Editing an antibody Fv against a VRR-NUC domain-containing protein

The starting design was an antibody Fv that sat against helices near the two ends of its target's sequence, with the light chain supplying aromatic packing and the heavy chain supplying charge. The target was a VRR-NUC domain-containing protein from Agathobacter rectalis. All structures and outcomes here were predicted by computation, and none was measured.

Target sequence: MQEKDIEKKLRIGIKGIGGLCLKWVSPGYTGVPDRMILLPGGIIRFAELKAPGKTERKRQIVVQRILRHMGFIVYNSVDSVDKVQHIVAECKEVIQHNE

Starting design: VH: QVQLQQPGTELVKPGASVKLSCKASGYDFTSRAIHWVKQRPGQGLEWIGHINTRKGRANYNEKFKRMATLTVDKSSSTAYMQLSSLTSEDSAVYYCARGGKRKRGRMDYWGQGTSVTVSS VL: EIQMTQTTSSLSASLGDRVTISCRASQDIFKFLNWYQQKPDGTVKLLIYYTYKLQSGVPSRFSGSGSGTDYSLTISNLEQEDIATYFCQQDFQLPLTFGGGTKLEIK

Predicted complex (target, then binder):
Amino acid sequence: MQEKDIEKKLRIGIKGIGGLCLKWVSPGYTGVPDRMILLPGGIIRFAELKAPGKTERKRQIVVQRILRHMGFIVYNSVDSVDKVQHIVAECKEVIQHNE
Amino acid sequence: QVQLQQPGTELVKPGASVKLSCKASGYDFTSRAIHWVKQRPGQGLEWIGHINTRKGRANYNEKFKRMATLTVDKSSSTAYMQLSSLTSEDSAVYYCARGGKRKRGRMDYWGQGTSVTVSS
Amino acid sequence: EIQMTQTTSSLSASLGDRVTISCRASQDIFKFLNWYQQKPDGTVKLLIYYTYKLQSGVPSRFSGSGSGTDYSLTISNLEQEDIATYFCQQDFQLPLTFGGGTKLEIK
Repeated sequence: MQEKDIEKKLRIGIKGIGGLCLKWVSPGYTGVPDRMILLPGGIIRFAELKAPGKTERKRQIVVQRILRHMGFIVYNSVDSVDKVQHIVAECKEVIQHNE
Repeated sequence: QVQLQQPGTELVKPGASVKLSCKASGYDFTSRAIHWVKQRPGQGLEWIGHINTRKGRANYNEKFKRMATLTVDKSSSTAYMQLSSLTSEDSAVYYCARGGKRKRGRMDYWGQGTSVTVSS
Repeated sequence: EIQMTQTTSSLSASLGDRVTISCRASQDIFKFLNWYQQKPDGTVKLLIYYTYKLQSGVPSRFSGSGSGTDYSLTISNLEQEDIATYFCQQDFQLPLTFGGGTKLEIK
């Protein structure tokens, strides 16, 4: 009833709107967000999932800041169903705007 | 202010085609999609499809894809739906409706509907 | 295809009553749920979008709630002009789909 449930809701919600929510593994670069969100129209966003409880590690904060400076949207501290619902709603609006 | 004008009735014979019009006024026609919805007497609502009024690209409910064709005429701010190979099951009221901002699937203004009767 | 179910097809209430109309989706629709009012003359009007957001010009006695698969429309202080059929509709995925409707009558 924890992080894996949040992950599942996000993955299903993003797939339901025509996107993909894939695990991002970067062996040579630590601290990347857990998830890449790929949307129709060539749009990439990132999400950092958290179990209820604790904060992002210092390295994760640095990487999120780098990604945002490059112009990417990063959804940090995704630790609730409500946050997932807002992410899905925002991504859906972006897809519809670009169609 | 926003209006979607539809003709009130159409009588058609089985096997024929009909082209229904939906004339928009009171807003920028190309800023919002137009949706089409079927309602048989005493029945619920079925979404037929919608059309991007700027690009002319339509999305259809698979149930209607073989019989319905959506088009627009930007110069007259009019959307059209052609229904082909009509049967008695196609007798219904057909509504057009304006899509929400940013092409959202809510339908914020509706025409009065056209009552189509398919009768031999 | 997402099925929308309104199990109550007809409902009677008195003026001034509080009425709740239910709607169920066959899967999570992430609050992408709209409510429409169809008057007896056939005119259709959007009331609520995204579960709880009130369309411009709609009286505040209308409200919506829900999440996941279960949603409701509430009409407080029922008025004569509220005689209508009420439809829910999901706009999470195409094809867009409607509930079967709930006809509201005044006793």

Binder residues carry H: or L: for the heavy or light chain, and target residues have no prefix. Numbering is sequential along each chain.

In CDR-L1, L:Asp28 formed a salt bridge with Lys9, L:Phe30 lay against Gly13 and Val88, L:Lys31 against Gln85, and L:Phe32 against Ala89 and Lys92. L:Tyr50 of CDR-L2 also met Ala89. In CDR-L3, L:Phe92 covered Gly13, Gly16 and Ile17, flanked by hydrogen bonds from L:Asp91 and L:Gln93. From CDR-H3, H:Arg102 and H:Arg104 converged on Glu93. Each variant was made from the best design so far, the incumbent, and compared with it.

The first variant combined H:R104K, at an arginine paired with Glu93, and L:D91G, at an aspartate whose backbone bonded to Lys92. It was expected to reduce affinity sharply, and no reliable binding mode emerged. Glycine may have loosened CDR-L3, though the edits could not be separated.

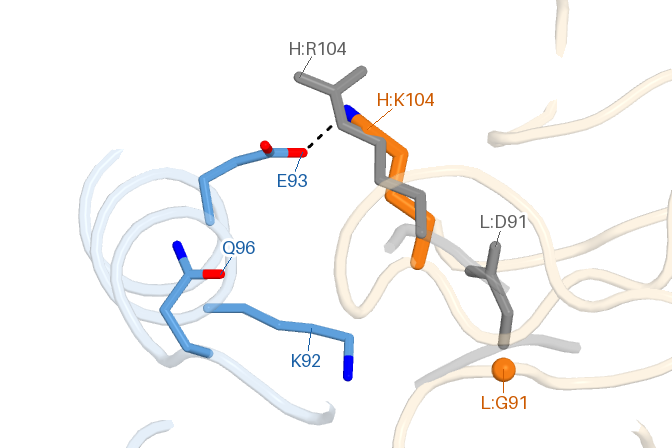
H:R104K and L:D91G near Lys92, Glu93 and Gln96, with old side chains gray, new ones orange and target residues blue. In every panel, a dashed line is a polar contact in that particular model; the discussion ignores those that don't recur across predictions.

Next, H:R102G removed an arginine that engaged Glu93 and His97, while L:Y50S removed the ring over Ala89. Predicted affinity fell steeply. The Fv could not be placed with confidence, plausibly because such small residues replaced neither the charge nor the packing.

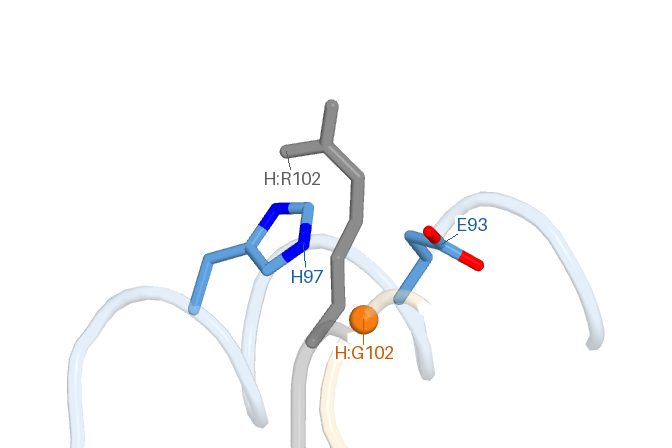
H:R102G beside Glu93 and His97.

H:K103R changed a lysine that only grazed Gln96, His97 and Glu99, and L:Y52S changed a CDR-L2 tyrosine with no lasting contact. Together they were expected to enhance affinity, and both entered the incumbent. H:Arg103 now lay against Glu93 and took over the salt bridge from its neighbors. H:Arg104 turned to pair with Glu99, also gaining packing and a backbone hydrogen bond at Gln96. This wider reach of CDR-H3 probably helped, although a contribution from the serine remained possible.

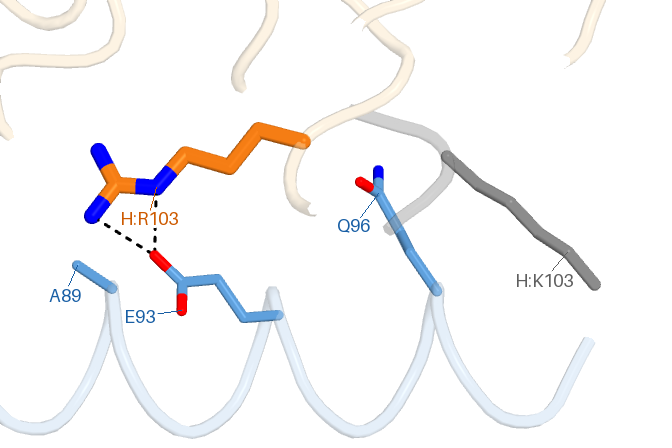
H:K103R with Ala89, Glu93 and Gln96, the old binder laid onto the new pose.

L:D28F put a ring in place of the aspartate paired with Lys9. The edit was expected to reduce affinity. The phenylalanine touched Lys9, Val81 and Gln85, but the salt bridge was gone, as was the hydrogen bond from L:Gln93 to Gly16. Added packing apparently did not repay the lost polar interactions.

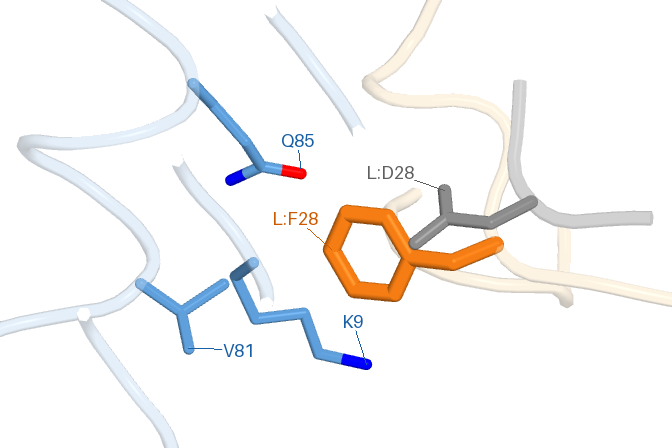
L:D28F among Lys9, Val81 and Gln85.

H:R104W replaced the arginine spanning Gln96 and Glu99, and L:F32I replaced the ring then resting on Val88, Ala89 and Lys92. Modelled affinity declined. Both new side chains packed only against Lys92. L:Phe30 gained Gln85 but lost Ile12, and L:Phe92 lost its backbone bond to Lys92, suggesting that the new shapes disturbed the surrounding fit.

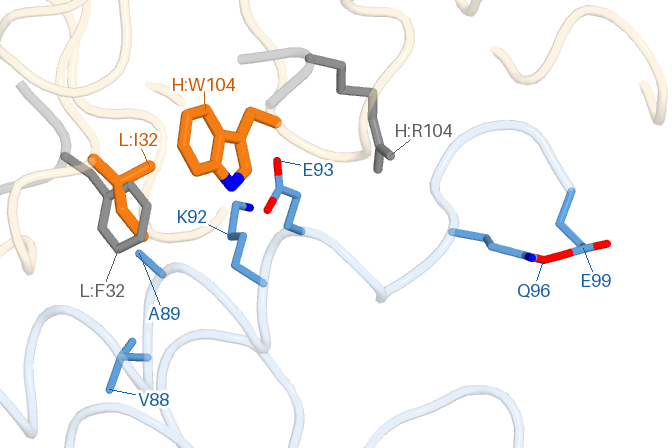
H:R104W and L:F32I with Val88, Ala89, Lys92, Gln96 and Glu99.

H:R104S shortened that same partner of Gln96 and Glu99, this time alone. Affinity was expected to stay about level, and the incumbent stood. Serine merely brushed Gln96, and some packing on Glu93 and Val88 disappeared, but H:Arg102 regained its salt bridge with Glu93, perhaps compensating.

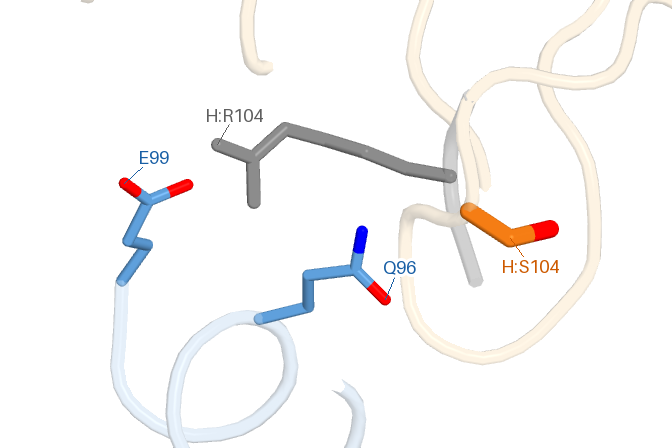
H:R104S near Gln96 and Glu99.

H:R104K offered Gln96 and Glu99 a different positive side chain. It made no appreciable difference to predicted affinity and was not kept. Lysine reproduced the arginine's contacts, as its similar reach and charge would allow. That cast suspicion on L:D91G in the first variant, although CDR-H3 had been arranged differently then.

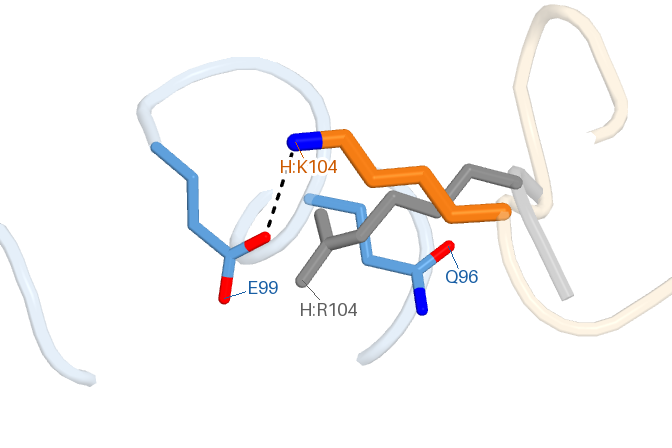
H:R104K near Gln96 and Glu99.

L:F32L exchanged the ring over Val88, Ala89 and Lys92, while L:D91S altered a residue bonded through its backbone to Lys92. The pair was expected to reduce affinity greatly, and no trustworthy pose was found. Lys92 may have favored an aromatic face and a nearby negative charge, and this variant removed both.

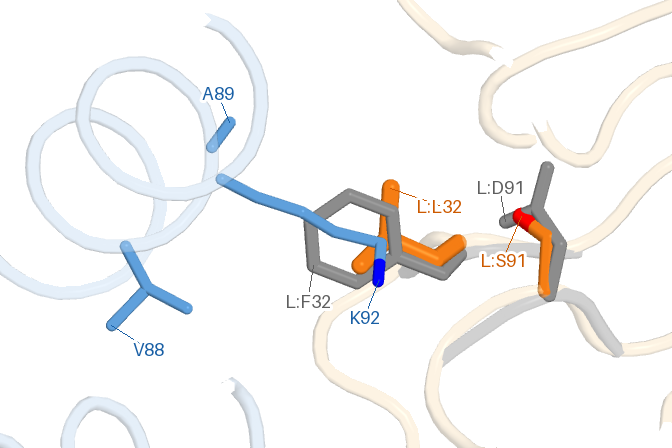
L:F32L and L:D91S with Val88, Ala89 and Lys92, the variant laid onto the earlier pose.

L:F30T replaced the ring lying across Lys9, Ile12, Gly13 and Val88. A large loss of affinity was predicted, with the Fv's placement left uncertain. A glycine leaves room on a helix surface for a broad side chain, and threonine was probably too small to fill the space over Gly13 while reaching Val88 on the other helix.

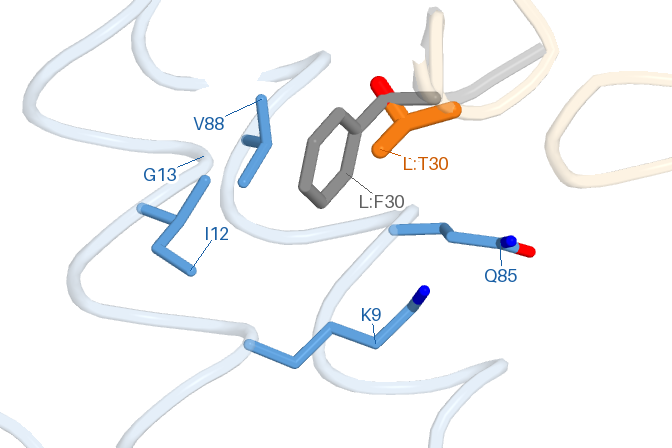
L:F30T with Lys9, Ile12, Gly13, Gln85 and Val88, the variant laid onto the earlier pose.

H:R106V changed a CDR-H3 arginine that had no persistent contact with the target. It was expected to enhance affinity, and the variant became the incumbent. Valine made no steady contact either, but H:Arg102 recovered its salt bridge with Glu93, while H:Arg103 kept its own and lost its packing there. Removing a charge from this very basic loop may have eased internal repulsion or shifted its shape.

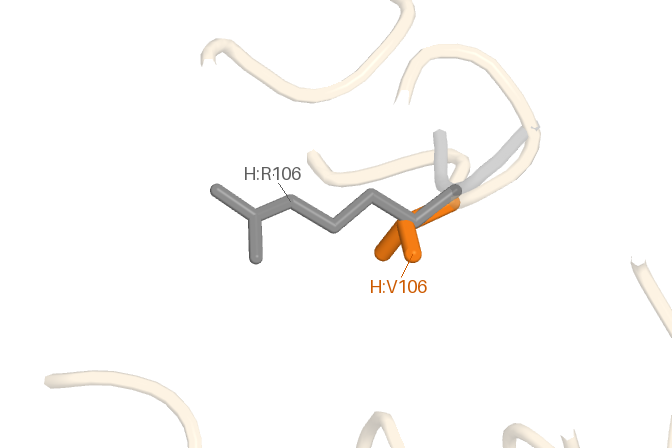
H:R106V, with no target residue close enough to be drawn.

H:G100S added a side chain at a noncontacting CDR-H3 position, and H:R104D reversed the charge facing Gln96 and Glu99. Computed affinity went down. Aspartate held on to Gln96 but lost the Glu99 salt bridge. Although H:Arg103 packed against Glu93 again, H:Arg102 lost its bridge and L:Phe30 left Val88. Repulsion from the acidic target patch was one possible cause, and lost glycine flexibility another.

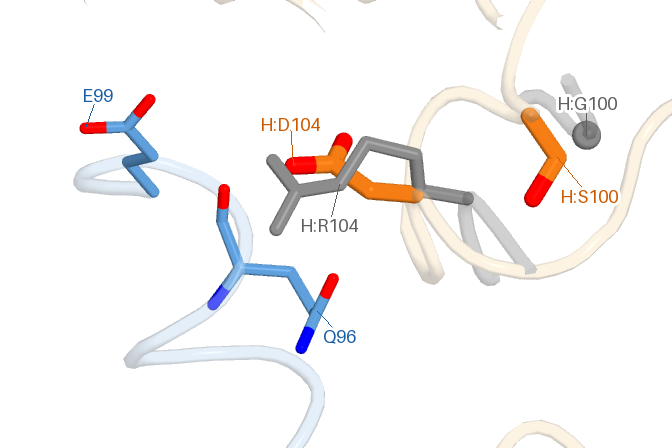
H:R104D and H:G100S with Gln96 and Glu99.

L:K31Q changed the lysine against Gln85, and L:F92L changed the ring covering Gly13, Gly16 and Ile17. These edits were expected to reduce affinity markedly. Glutamine preserved the Gln85 contact, whereas leucine kept only the backbone bond to Lys92, and L:Gln93 stopped packing against Gly16. Uncovering the flat glycine patch seemed the likelier cause, though neither edit was tried alone.

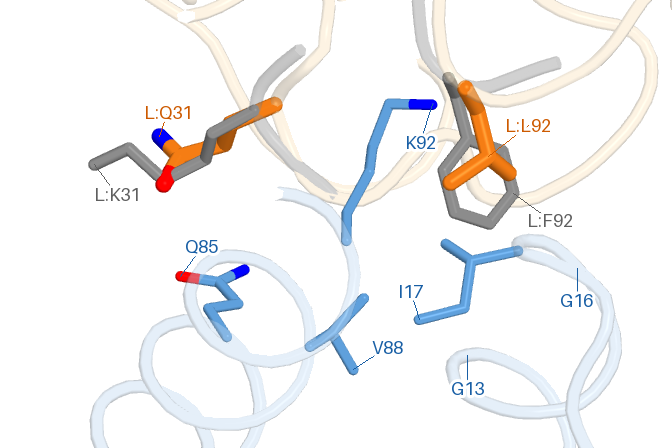
L:F92L and L:K31Q with Gly13, Gly16, Ile17, Gln85 and Lys92.

In CDR-H2, H:R57S trimmed an arginine that just skimmed Glu99. Expected affinity was essentially unchanged, so the arginine stayed. Serine had no steady contact, and so marginal an interaction had presumably contributed little.

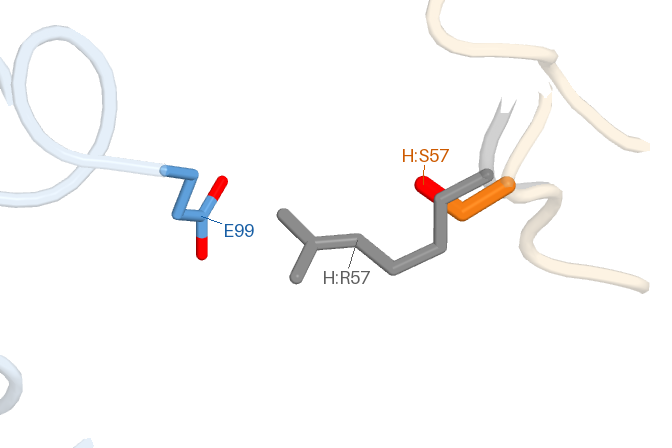
H:R57S near Glu99.

H:R104Y replaced the arginine at Gln96 and Glu99, while L:Y50F took the hydroxyl off the ring on Ala89. The prediction was for reduced affinity. The Gln96 and Ala89 contacts survived, but the Glu99 salt bridge became a hydrogen bond. H:Arg103 gained packing on Glu93, and L:Phe30 lost Val88. Since serine had earlier been tolerated in place of H:Arg104, lost charge alone was a poor explanation; bulk or the missing hydroxyl may have mattered.

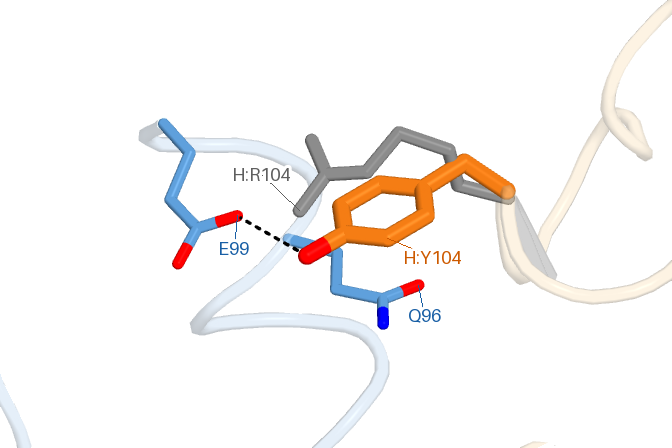
H:R104Y beside Gln96 and Glu99.

H:R103N substituted a neutral amide for an arginine paired with Glu93. Modelled affinity held roughly steady, and the edit was not adopted. Asparagine hydrogen-bonded to Lys92, H:Asn52 and H:Lys55 bonded to the backbones of Glu99 and Asn98, and L:Phe30 reached Gln85. These gains may have offset the lost salt bridge, the lost packing by L:Lys31 and L:Tyr50, and the lost backbone bond from L:Phe92.

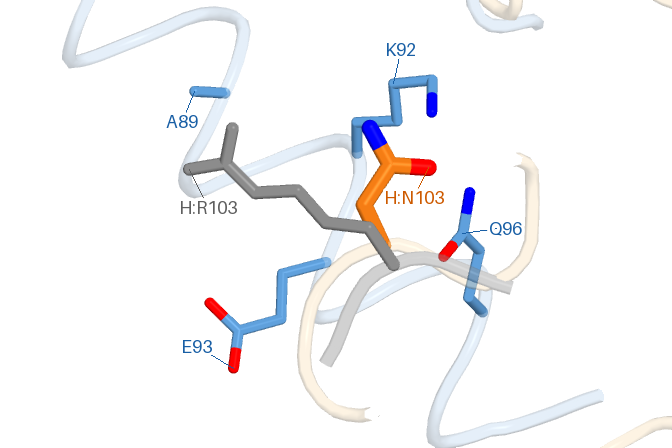
H:R103N with Ala89, Lys92, Glu93 and Gln96.

L:F32Y added a hydroxyl to the ring on Val88, Ala89 and Lys92. It was expected neither to enhance nor to reduce affinity appreciably, leaving the incumbent in place. Tyrosine packed only against Lys92, and L:Tyr50 left Ala89. New hydrogen bonds to Gln85, from L:Tyr50 and the backbone of L:Phe30, apparently made up the difference.

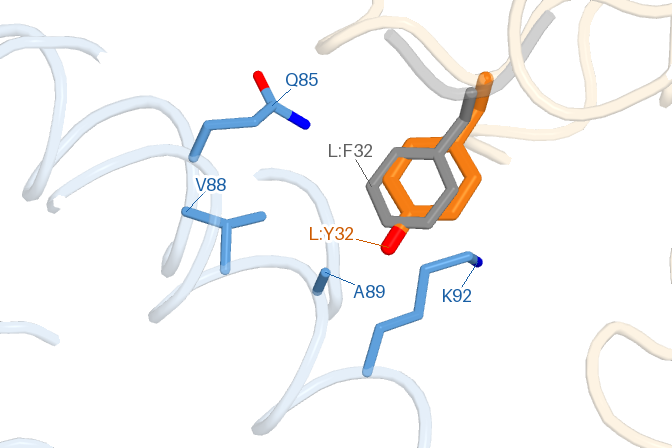
L:F32Y with Gln85, Val88, Ala89 and Lys92.

That edit to the ring over Val88, Ala89 and Lys92, L:F32Y, was then joined by L:D28N, which neutralized the partner of Lys9. Predicted affinity dropped far below the incumbent's. The Fv adopted a different pose, with L:Asn28 hardly reaching Gln85 and L:Tyr32 lying against Lys92 and bonding to Gln96. Because the tyrosine alone had been tolerated, the lost Lys9 salt bridge was the likely cause, here without the packing that L:Phe28 had offered in exchange.

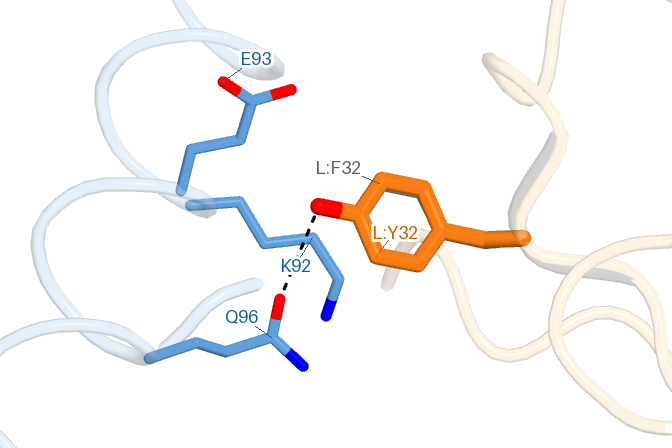
L:F32Y with Lys92, Glu93 and Gln96, the old binder laid onto the new pose.

H:R102S removed an arginine that packed and paired with Glu93, and L:D91L made a backbone partner of Lys92 hydrophobic. The combination was expected to reduce affinity substantially. Serine hydrogen-bonded to Glu93 and, through its backbone, to Gln96, and leucine retained the bond to Lys92. Packing of H:Lys55 on Glu99 and of L:Phe32 on Val88 was lost. Either missing charge may have mattered, but the contacts did not fully explain so large a drop.

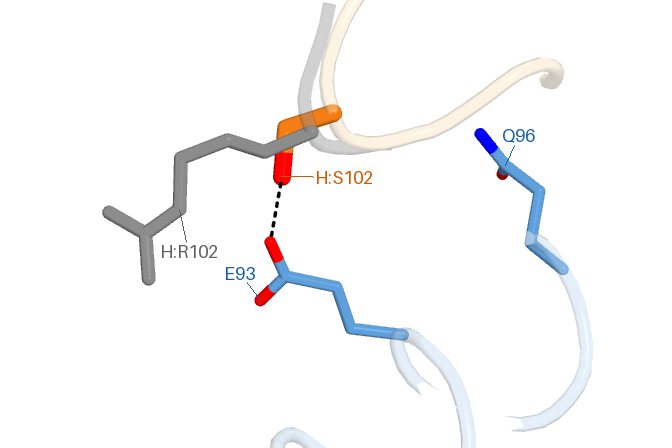
H:R102S near Glu93 and Gln96.

The best design overall carried H:K103R, H:R106V and L:Y52S. Together these edits were expected to enhance affinity greatly over the start, and the interface was predicted with confidence.

Final design: VH: QVQLQQPGTELVKPGASVKLSCKASGYDFTSRAIHWVKQRPGQGLEWIGHINTRKGRANYNEKFKRMATLTVDKSSSTAYMQLSSLTSEDSAVYYCARGGKRRRGVMDYWGQGTSVTVSS VL: EIQMTQTTSSLSASLGDRVTISCRASQDIFKFLNWYQQKPDGTVKLLIYYTSKLQSGVPSRFSGSGSGTDYSLTISNLEQEDIATYFCQQDFQLPLTFGGGTKLEIK

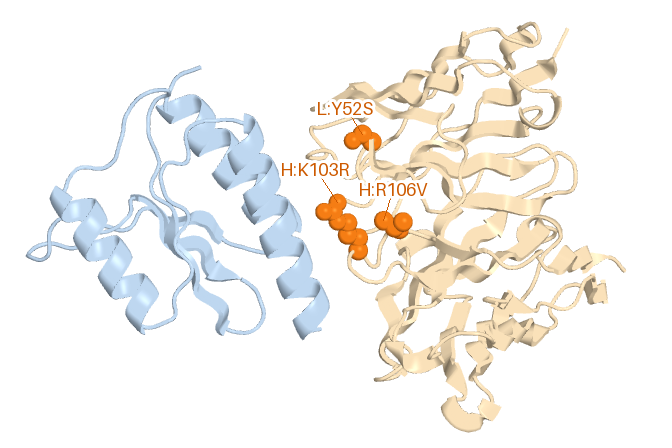
The whole final complex, with the target pale blue, the binder pale orange and side chains that differ from the start as orange spheres.

For this target, the predictions favored an aromatic center with complementary charges on either side. L:Phe30 and L:Phe92 covered the helix surface around Gly13 and Gly16, either phenylalanine or tyrosine at L:32 lay against Lys92, and L:Asp28 supplied an acid for Lys9. On the other side, a basic CDR-H3 met Glu93 and Glu99 through H:Arg102, H:Arg103 and H:Arg104. That loop allowed some latitude, accepting asparagine at H:103 and serine or lysine at H:104, and it fared better with valine than arginine at the noncontacting H:106.

The predictions argued most directly against shrinking L:Phe30 or removing the charge of L:Asp28. With less certainty, because the evidence came from paired edits, they also discouraged aliphatic replacements for L:Phe32 and L:Phe92, aromatic or acidic residues at H:104, and giving up H:Arg102, L:Tyr50 or L:Asp91.